# Shaping a nanobody against an anti-sigma factor antagonist

The target, an anti-sigma factor antagonist from Micromonosporaceae (possibly one domain of it): MNVSRHDDGAGAVRLALAGELELSTVDQLREHVTREFGTVQRPQQLVIDMAAVTFCDSTGLAALIDARATAADHHADFSVINPSRMTRTIMQVTGLLELLTGADEPCPL

The starting nanobody: QVQLVESGGGPVEAGGSLRLSCAASGRTSDRLFMAWFRQAPGKEREFLSVLFWKVGISSIADSVKGRFTMSRDPAKITVYLQMNGLKPEDTAVYYCAAARRLSLGFFSNGGGVDDWGQGTQVTVSS

The site is largely helical, spanning target Ser58 to Asp66 and Met86 to Leu99, with target Phe55 and Asp57 in a neighboring loop. All structures and binding outcomes here are computed predictions, and none comes from an assay.

Numbering is sequential along each chain, without an antibody scheme. Residues belong to the binder unless marked as the target's. Each mutant is compared with the parent sequence, meaning the best design so far.

## CDR2 and its neighbors

The first mutant has threonine in place of Ser59, serine in place of Ala99 and isoleucine in place of Leu102. Ser59 hydrogen-bonds to the target's Val93 backbone and touches its Thr94, Leu102 meets target Ile90, and Ala99 has no steady contact. Predicted binding is essentially unchanged, so the parent sequence stays. Thr59 keeps the bond and adds packing on target Val93, while Ile102 still meets target Ile90, suggesting these similar side chains do similar jobs.

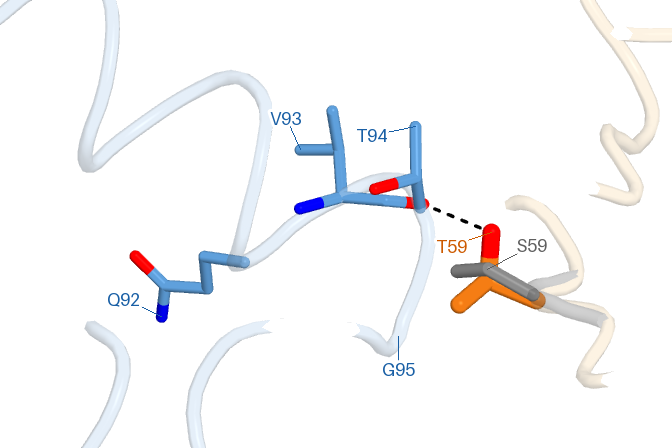
Threonine (orange) in place of Ser59 (gray), with target Val93 and Thr94 in blue. Throughout, dashed lines are the polar contacts of just the one model drawn; a bond that most other predictions lack is treated as absent in the text.

Next come threonine in place of Val55, phenylalanine in place of Leu104 and glutamine in place of noncontacting Ser108. Val55 rests on target Ile65, and Leu104 on target Met86 and Thr89. This mutant is a poorer predicted binder. It docks differently, with Thr55 bonding to the target's Val93 backbone and Phe104 finding no steady partner. Disturbing either hydrophobic contact could be responsible.

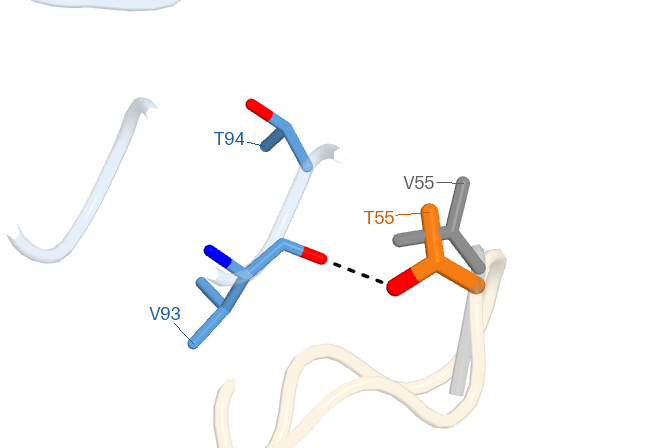
Threonine in place of Val55, with target Val93 and Thr94.

Another mutant puts proline in place of Arg31, leucine in place of Phe52 and arginine in place of binder Ser58, which grazes target Thr94. Arg31 bonds through its backbone to target Ser58, while Phe52 covers target Ala62, Ile65 and Leu96. The set is predicted to impair binding severely. No reliable pose emerges, though proline's missing backbone NH and leucine's smaller surface are plausible causes.

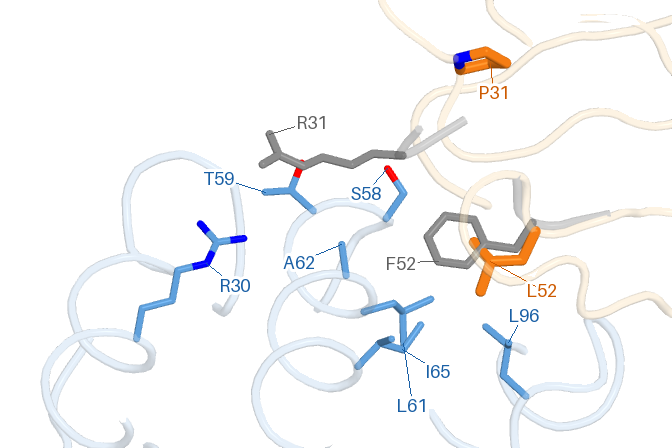
Leucine in place of Phe52 and proline in place of Arg31, with target Ser58, Ala62 and Ile65.

## CDR1 at target Ser58 and Thr59

Threonine in place of Ser59 returns, with isoleucine in place of noncontacting Thr28 and asparagine in place of Arg31, which lies against target Thr59 and Ala62. The mutant comes out ahead in the prediction and becomes the parent sequence. Asn31 keeps the backbone bond and adds a hydrogen bond to target Thr59. A shorter polar residue may fit better here, although its contribution is not isolated.

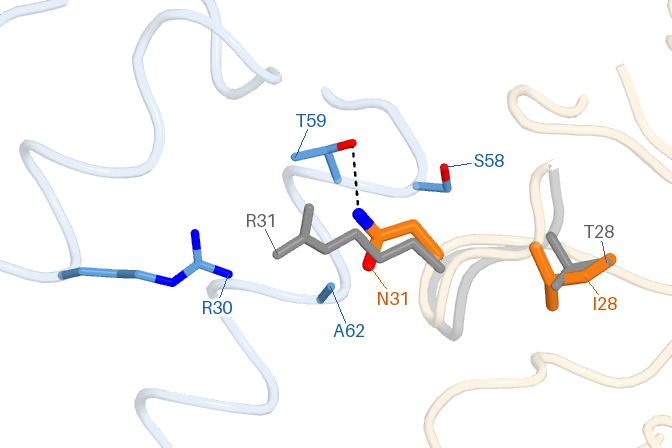
Asparagine in place of Arg31 and isoleucine in place of Thr28, with target Ser58 and Thr59.

Arginine in place of Asn31 and serine in place of Thr59 restore the original partners of target Thr59 and Val93. With them comes phenylalanine in place of Leu104, now touching target Met86. This is computed to be unfavorable. Arg31 sits near target Arg30, suggesting charge repulsion, and Arg100 loses its backbone-to-backbone bond with target Ser58. Phe104 does reach target Met86 and Thr89.

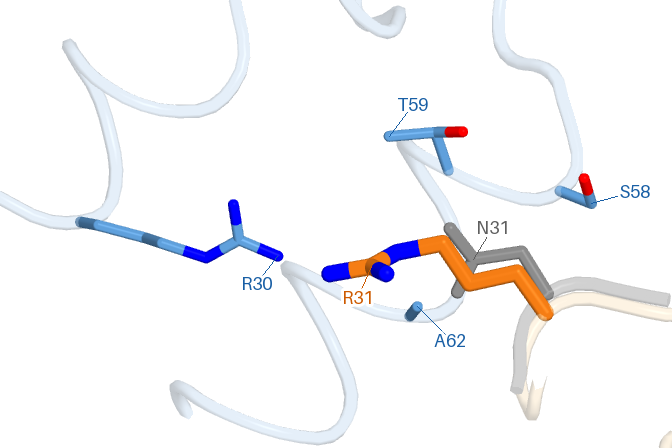
Arginine in place of Asn31, with target Arg30, Thr59 and Ala62.

## The surface around target Ile90, Thr94 and Ile65

Glycine goes in place of both Val50 and Leu102, which contact target Thr94 and Ile90 respectively. The pair is predicted to weaken binding greatly. Both contacts vanish, the pose shifts, and Phe33 leaves target Ser58 and Leu61. Glycine probably leaves unfilled space and loosens the backbone.

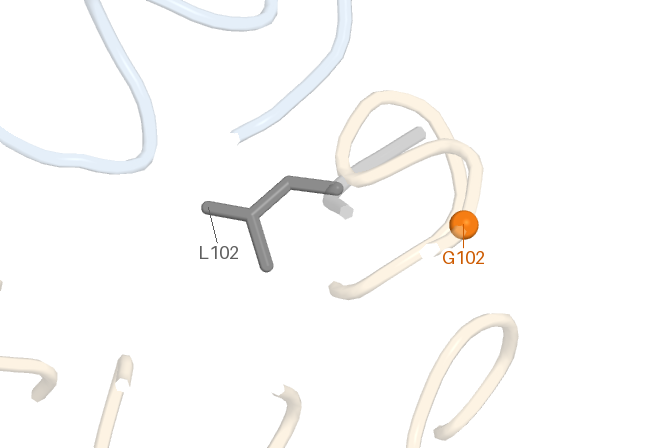
Glycine in place of Leu102.

The next mutant carries tyrosine in place of Val55, serine in place of Thr59 and isoleucine in place of Val113. Val55 touches target Ile65, Thr59 touches target Val93 and Thr94, and Val113 has no steady partner. It falls far behind in the prediction. The docking is too uncertain for contacts to explain why.

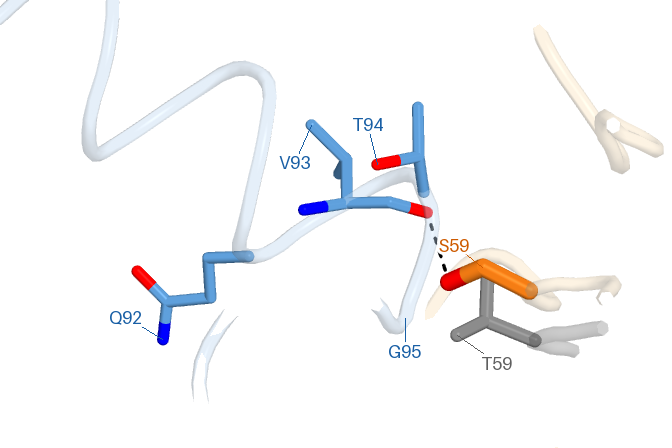
Serine in place of binder Thr59, with target Val93 and Thr94.

Arginine in place of Asn31 and serine in place of Thr59 now accompany threonine in place of Val55, changing the partners of target Thr59, Val93 and Ile65. The result is a far poorer predicted binder, with no dependable pose. Threonine matches valine's shape, but its hydroxyl may suit the nonpolar target Ile65 badly, and the reversions may add to the cost.

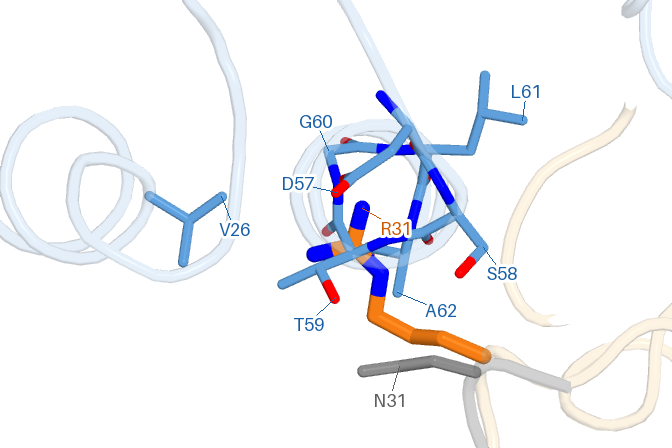
Arginine in place of Asn31, with target Asp57, Ser58 and Thr59.

## CDR3 and CDR1 near target Phe55 and Ser58

Here serine goes in place of Asn31, alanine in place of Arg101 and arginine in place of Leu102. The old residues touch target Thr59, Phe55 and Ile90 respectively. The combination is predicted to improve binding and is carried forward. Arg102 takes over target Phe55, Phe107 picks up target Ile90 and Thr94, and Ser31 keeps the backbone bond to target Ser58. This repacking may outweigh the loss of Arg100's bonds to that serine.

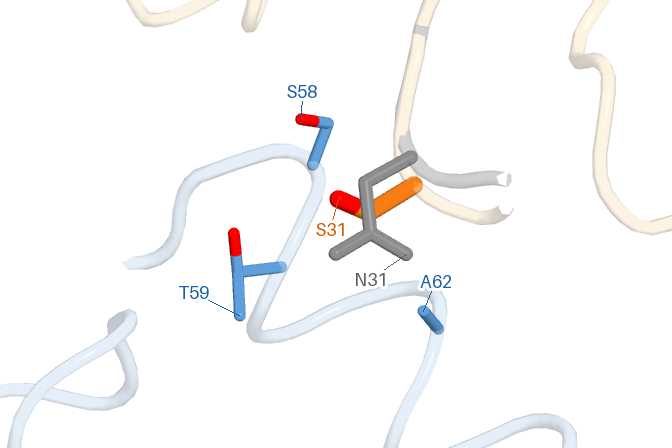
Serine in place of Asn31, with target Ser58, Thr59 and Ala62.

Tyrosine in place of Phe33 comes with isoleucine in place of Thr59 and glycine in place of noncontacting Ala99. Phe33 sits among target Ser58, Leu61 and Thr94, and Thr59 bonds to target Val93. The set is computed to be strongly unfavorable, and no clear pose forms. Isoleucine cannot make threonine's side-chain hydrogen bond, and tyrosine's hydroxyl may crowd the interface.

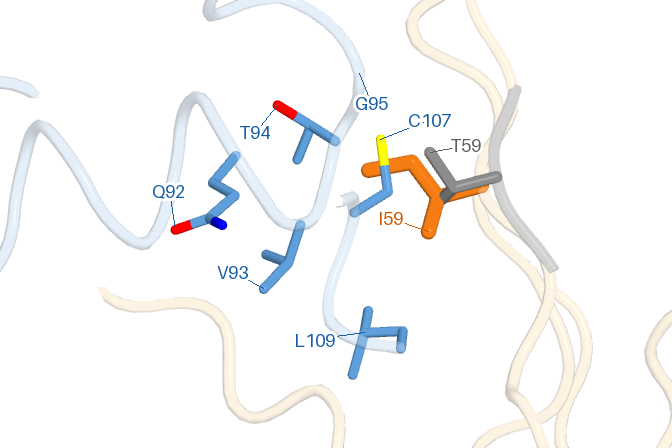
Isoleucine in place of binder Thr59, with target Val93 and Thr94.

Another mutant has alanine in place of Ser31 and glutamine in place of both Val55 and Ala99. Ser31 bonds to target Ser58, Val55 meets target Ile65, and Ala99 lacks a partner. Predicted binding drops sharply. Gln55 and Gln99 hydrogen-bond to target Asp66 and Ser58 respectively, but in a different pose where Ala31 loses contact. The new bonds apparently cannot make up for the rearrangement.

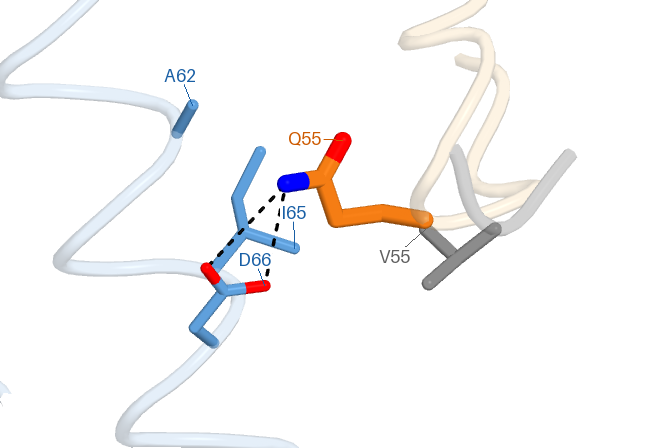
Glutamine in place of Val55, with target Ile65 and Asp66.

## CDR2 over target Ala62 and Ile65

Asparagine in place of Phe52 joins serine in place of Thr59 and arginine in place of Ala101. Phe52 spans target Leu61, Ala62, Ile65 and Leu96, Thr59 bonds to target Val93, and Ala101 skims target Asp57 and Ser58. The mutant comes out far behind in the prediction, without a trustworthy pose. A small amide is probably a poor cover for this hydrophobic patch.

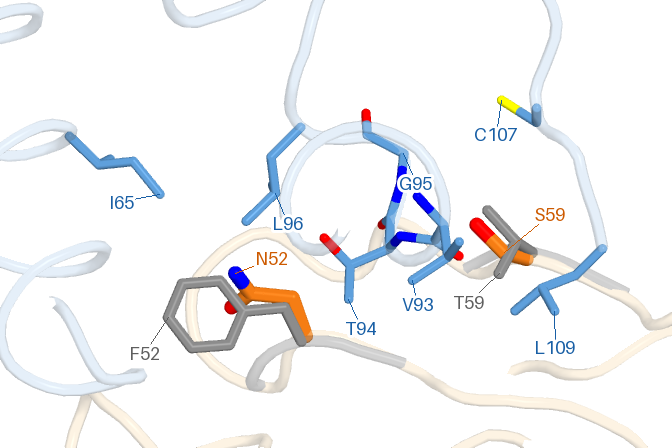
Asparagine in place of Phe52 and serine in place of Thr59, with target Ile65, Val93 and Leu96.

Leucine then goes in place of both Phe52, on that same patch, and Lys54, which forms a salt bridge with target Asp66. This is predicted to weaken binding greatly, and the docking is unresolved. Hydrophobicity alone seems insufficient: the ring, the charge or both may matter.

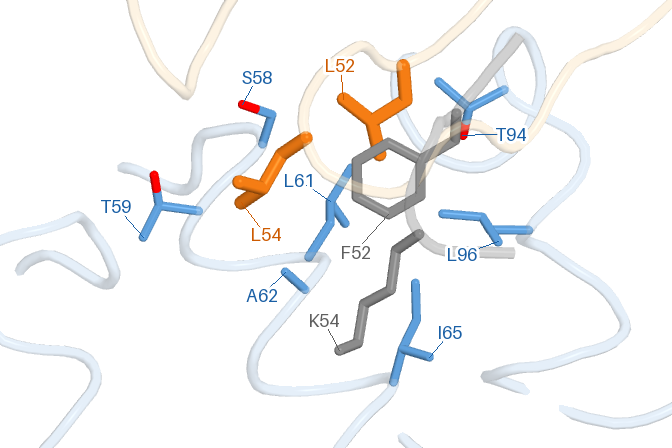
Leucine in place of Phe52 and Lys54, with target Ala62, Ile65 and Leu96.

## The CDR3 backbone and the target Val93 region

Phenylalanine in place of noncontacting Met34 is paired with glycine in place of Ala101, which brushes target Asp57 and Ser58. The pair is predicted to strengthen binding and enters the parent sequence. Neither new residue makes substantial contact, but Arg100 regains its backbone bonds to target Ser58, which Phe52 now also touches. Glycine may let the loop settle, or Phe34 may alter internal packing.

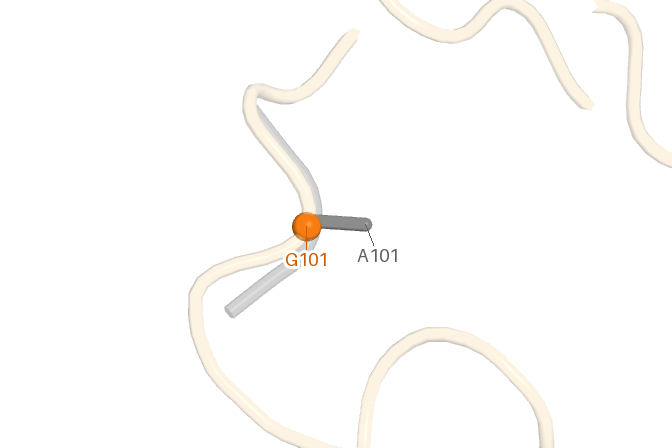
Glycine in place of Ala101.

Next are glycine in place of Ser31, asparagine in place of Val50 and serine in place of Gly101. Ser31 bonds to target Ser58, Val50 contacts target Thr94, and Gly101 grazes target Asp57 and Ile90. This is a much poorer predicted binder. Asn50 trades its packing for a bond to the target's Val93 backbone, Arg100 loses a bond to target Ser58, and Asp30 approaches target Asp66. Lost packing and repulsion probably both contribute.

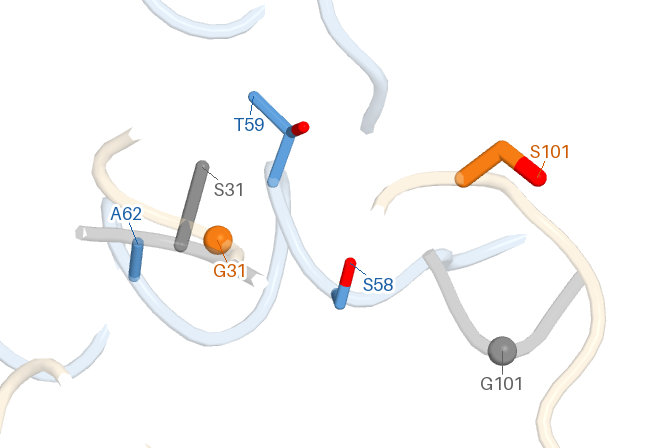
Glycine in place of Ser31 and serine in place of Gly101, with target Ser58 and Thr59.

Threonine in place of Ile57 comes with isoleucine in place of both Thr59 and Leu104. Ile57 touches target Gly95, Thr59 bonds to target Val93, and Leu104 covers target Met86, Thr89 and Ile90. The replacements are computed to be highly unfavorable, leaving no credible pose. Losing the hydroxyl at position 59 is again a possible cause.

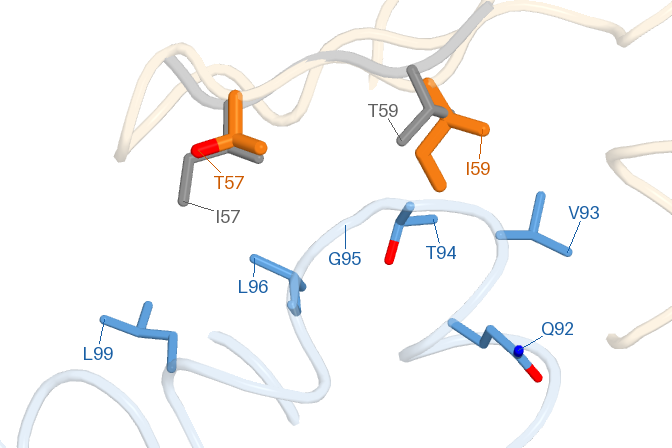
Isoleucine in place of Thr59 and threonine in place of Ile57, with target Val93 and Gly95.

## What this target wants

The best design, a far better predicted binder than the start: QVQLVESGGGPVEAGGSLRLSCAASGRISDSLFFAWFRQAPGKEREFLSVLFWKVGISTIADSVKGRFTMSRDPAKITVYLQMNGLKPEDTAVYYCAAARGRSLGFFSNGGGVDDWGQGTQVTVSS

It carries the replacements Ile28, Ser31, Phe34, Thr59, Gly101 and Arg102.

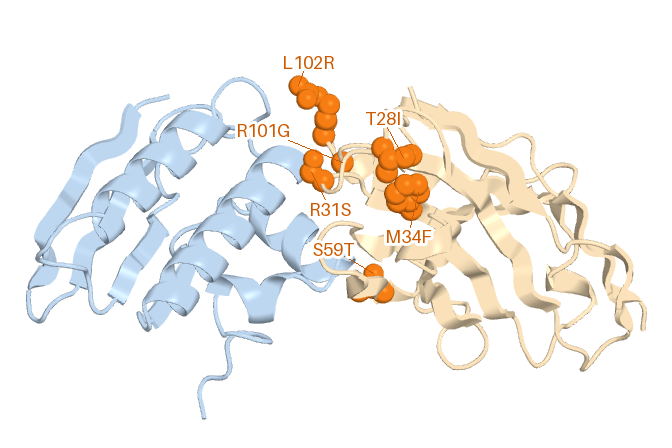
The final complex, with the target pale blue, the binder pale orange and side chains that differ from the start as orange spheres.

The predictions favor a hydrophobic center. Aromatic Phe33 and Phe52 cover the area around target Leu61, Val50 meets target Thr94, Val55 meets target Ile65, and Leu104 and Phe107 share target Ile90.

Around it, they favor a small polar residue at 31, threonine at 59 bonding to target Val93, and glycine at 101 beside Arg100's backbone bonds to target Ser58. Lys54 and Arg102 supply positive charges, forming salt bridges with target Asp66 and Asp57 in the final model.

They disfavor replacing Phe52, putting polar residues at 50 or 55, stripping the side chains at 50 and 102, and using isoleucine at 59 or arginine at 31. Every mutant combines replacements, so these preferences for single positions remain inferences.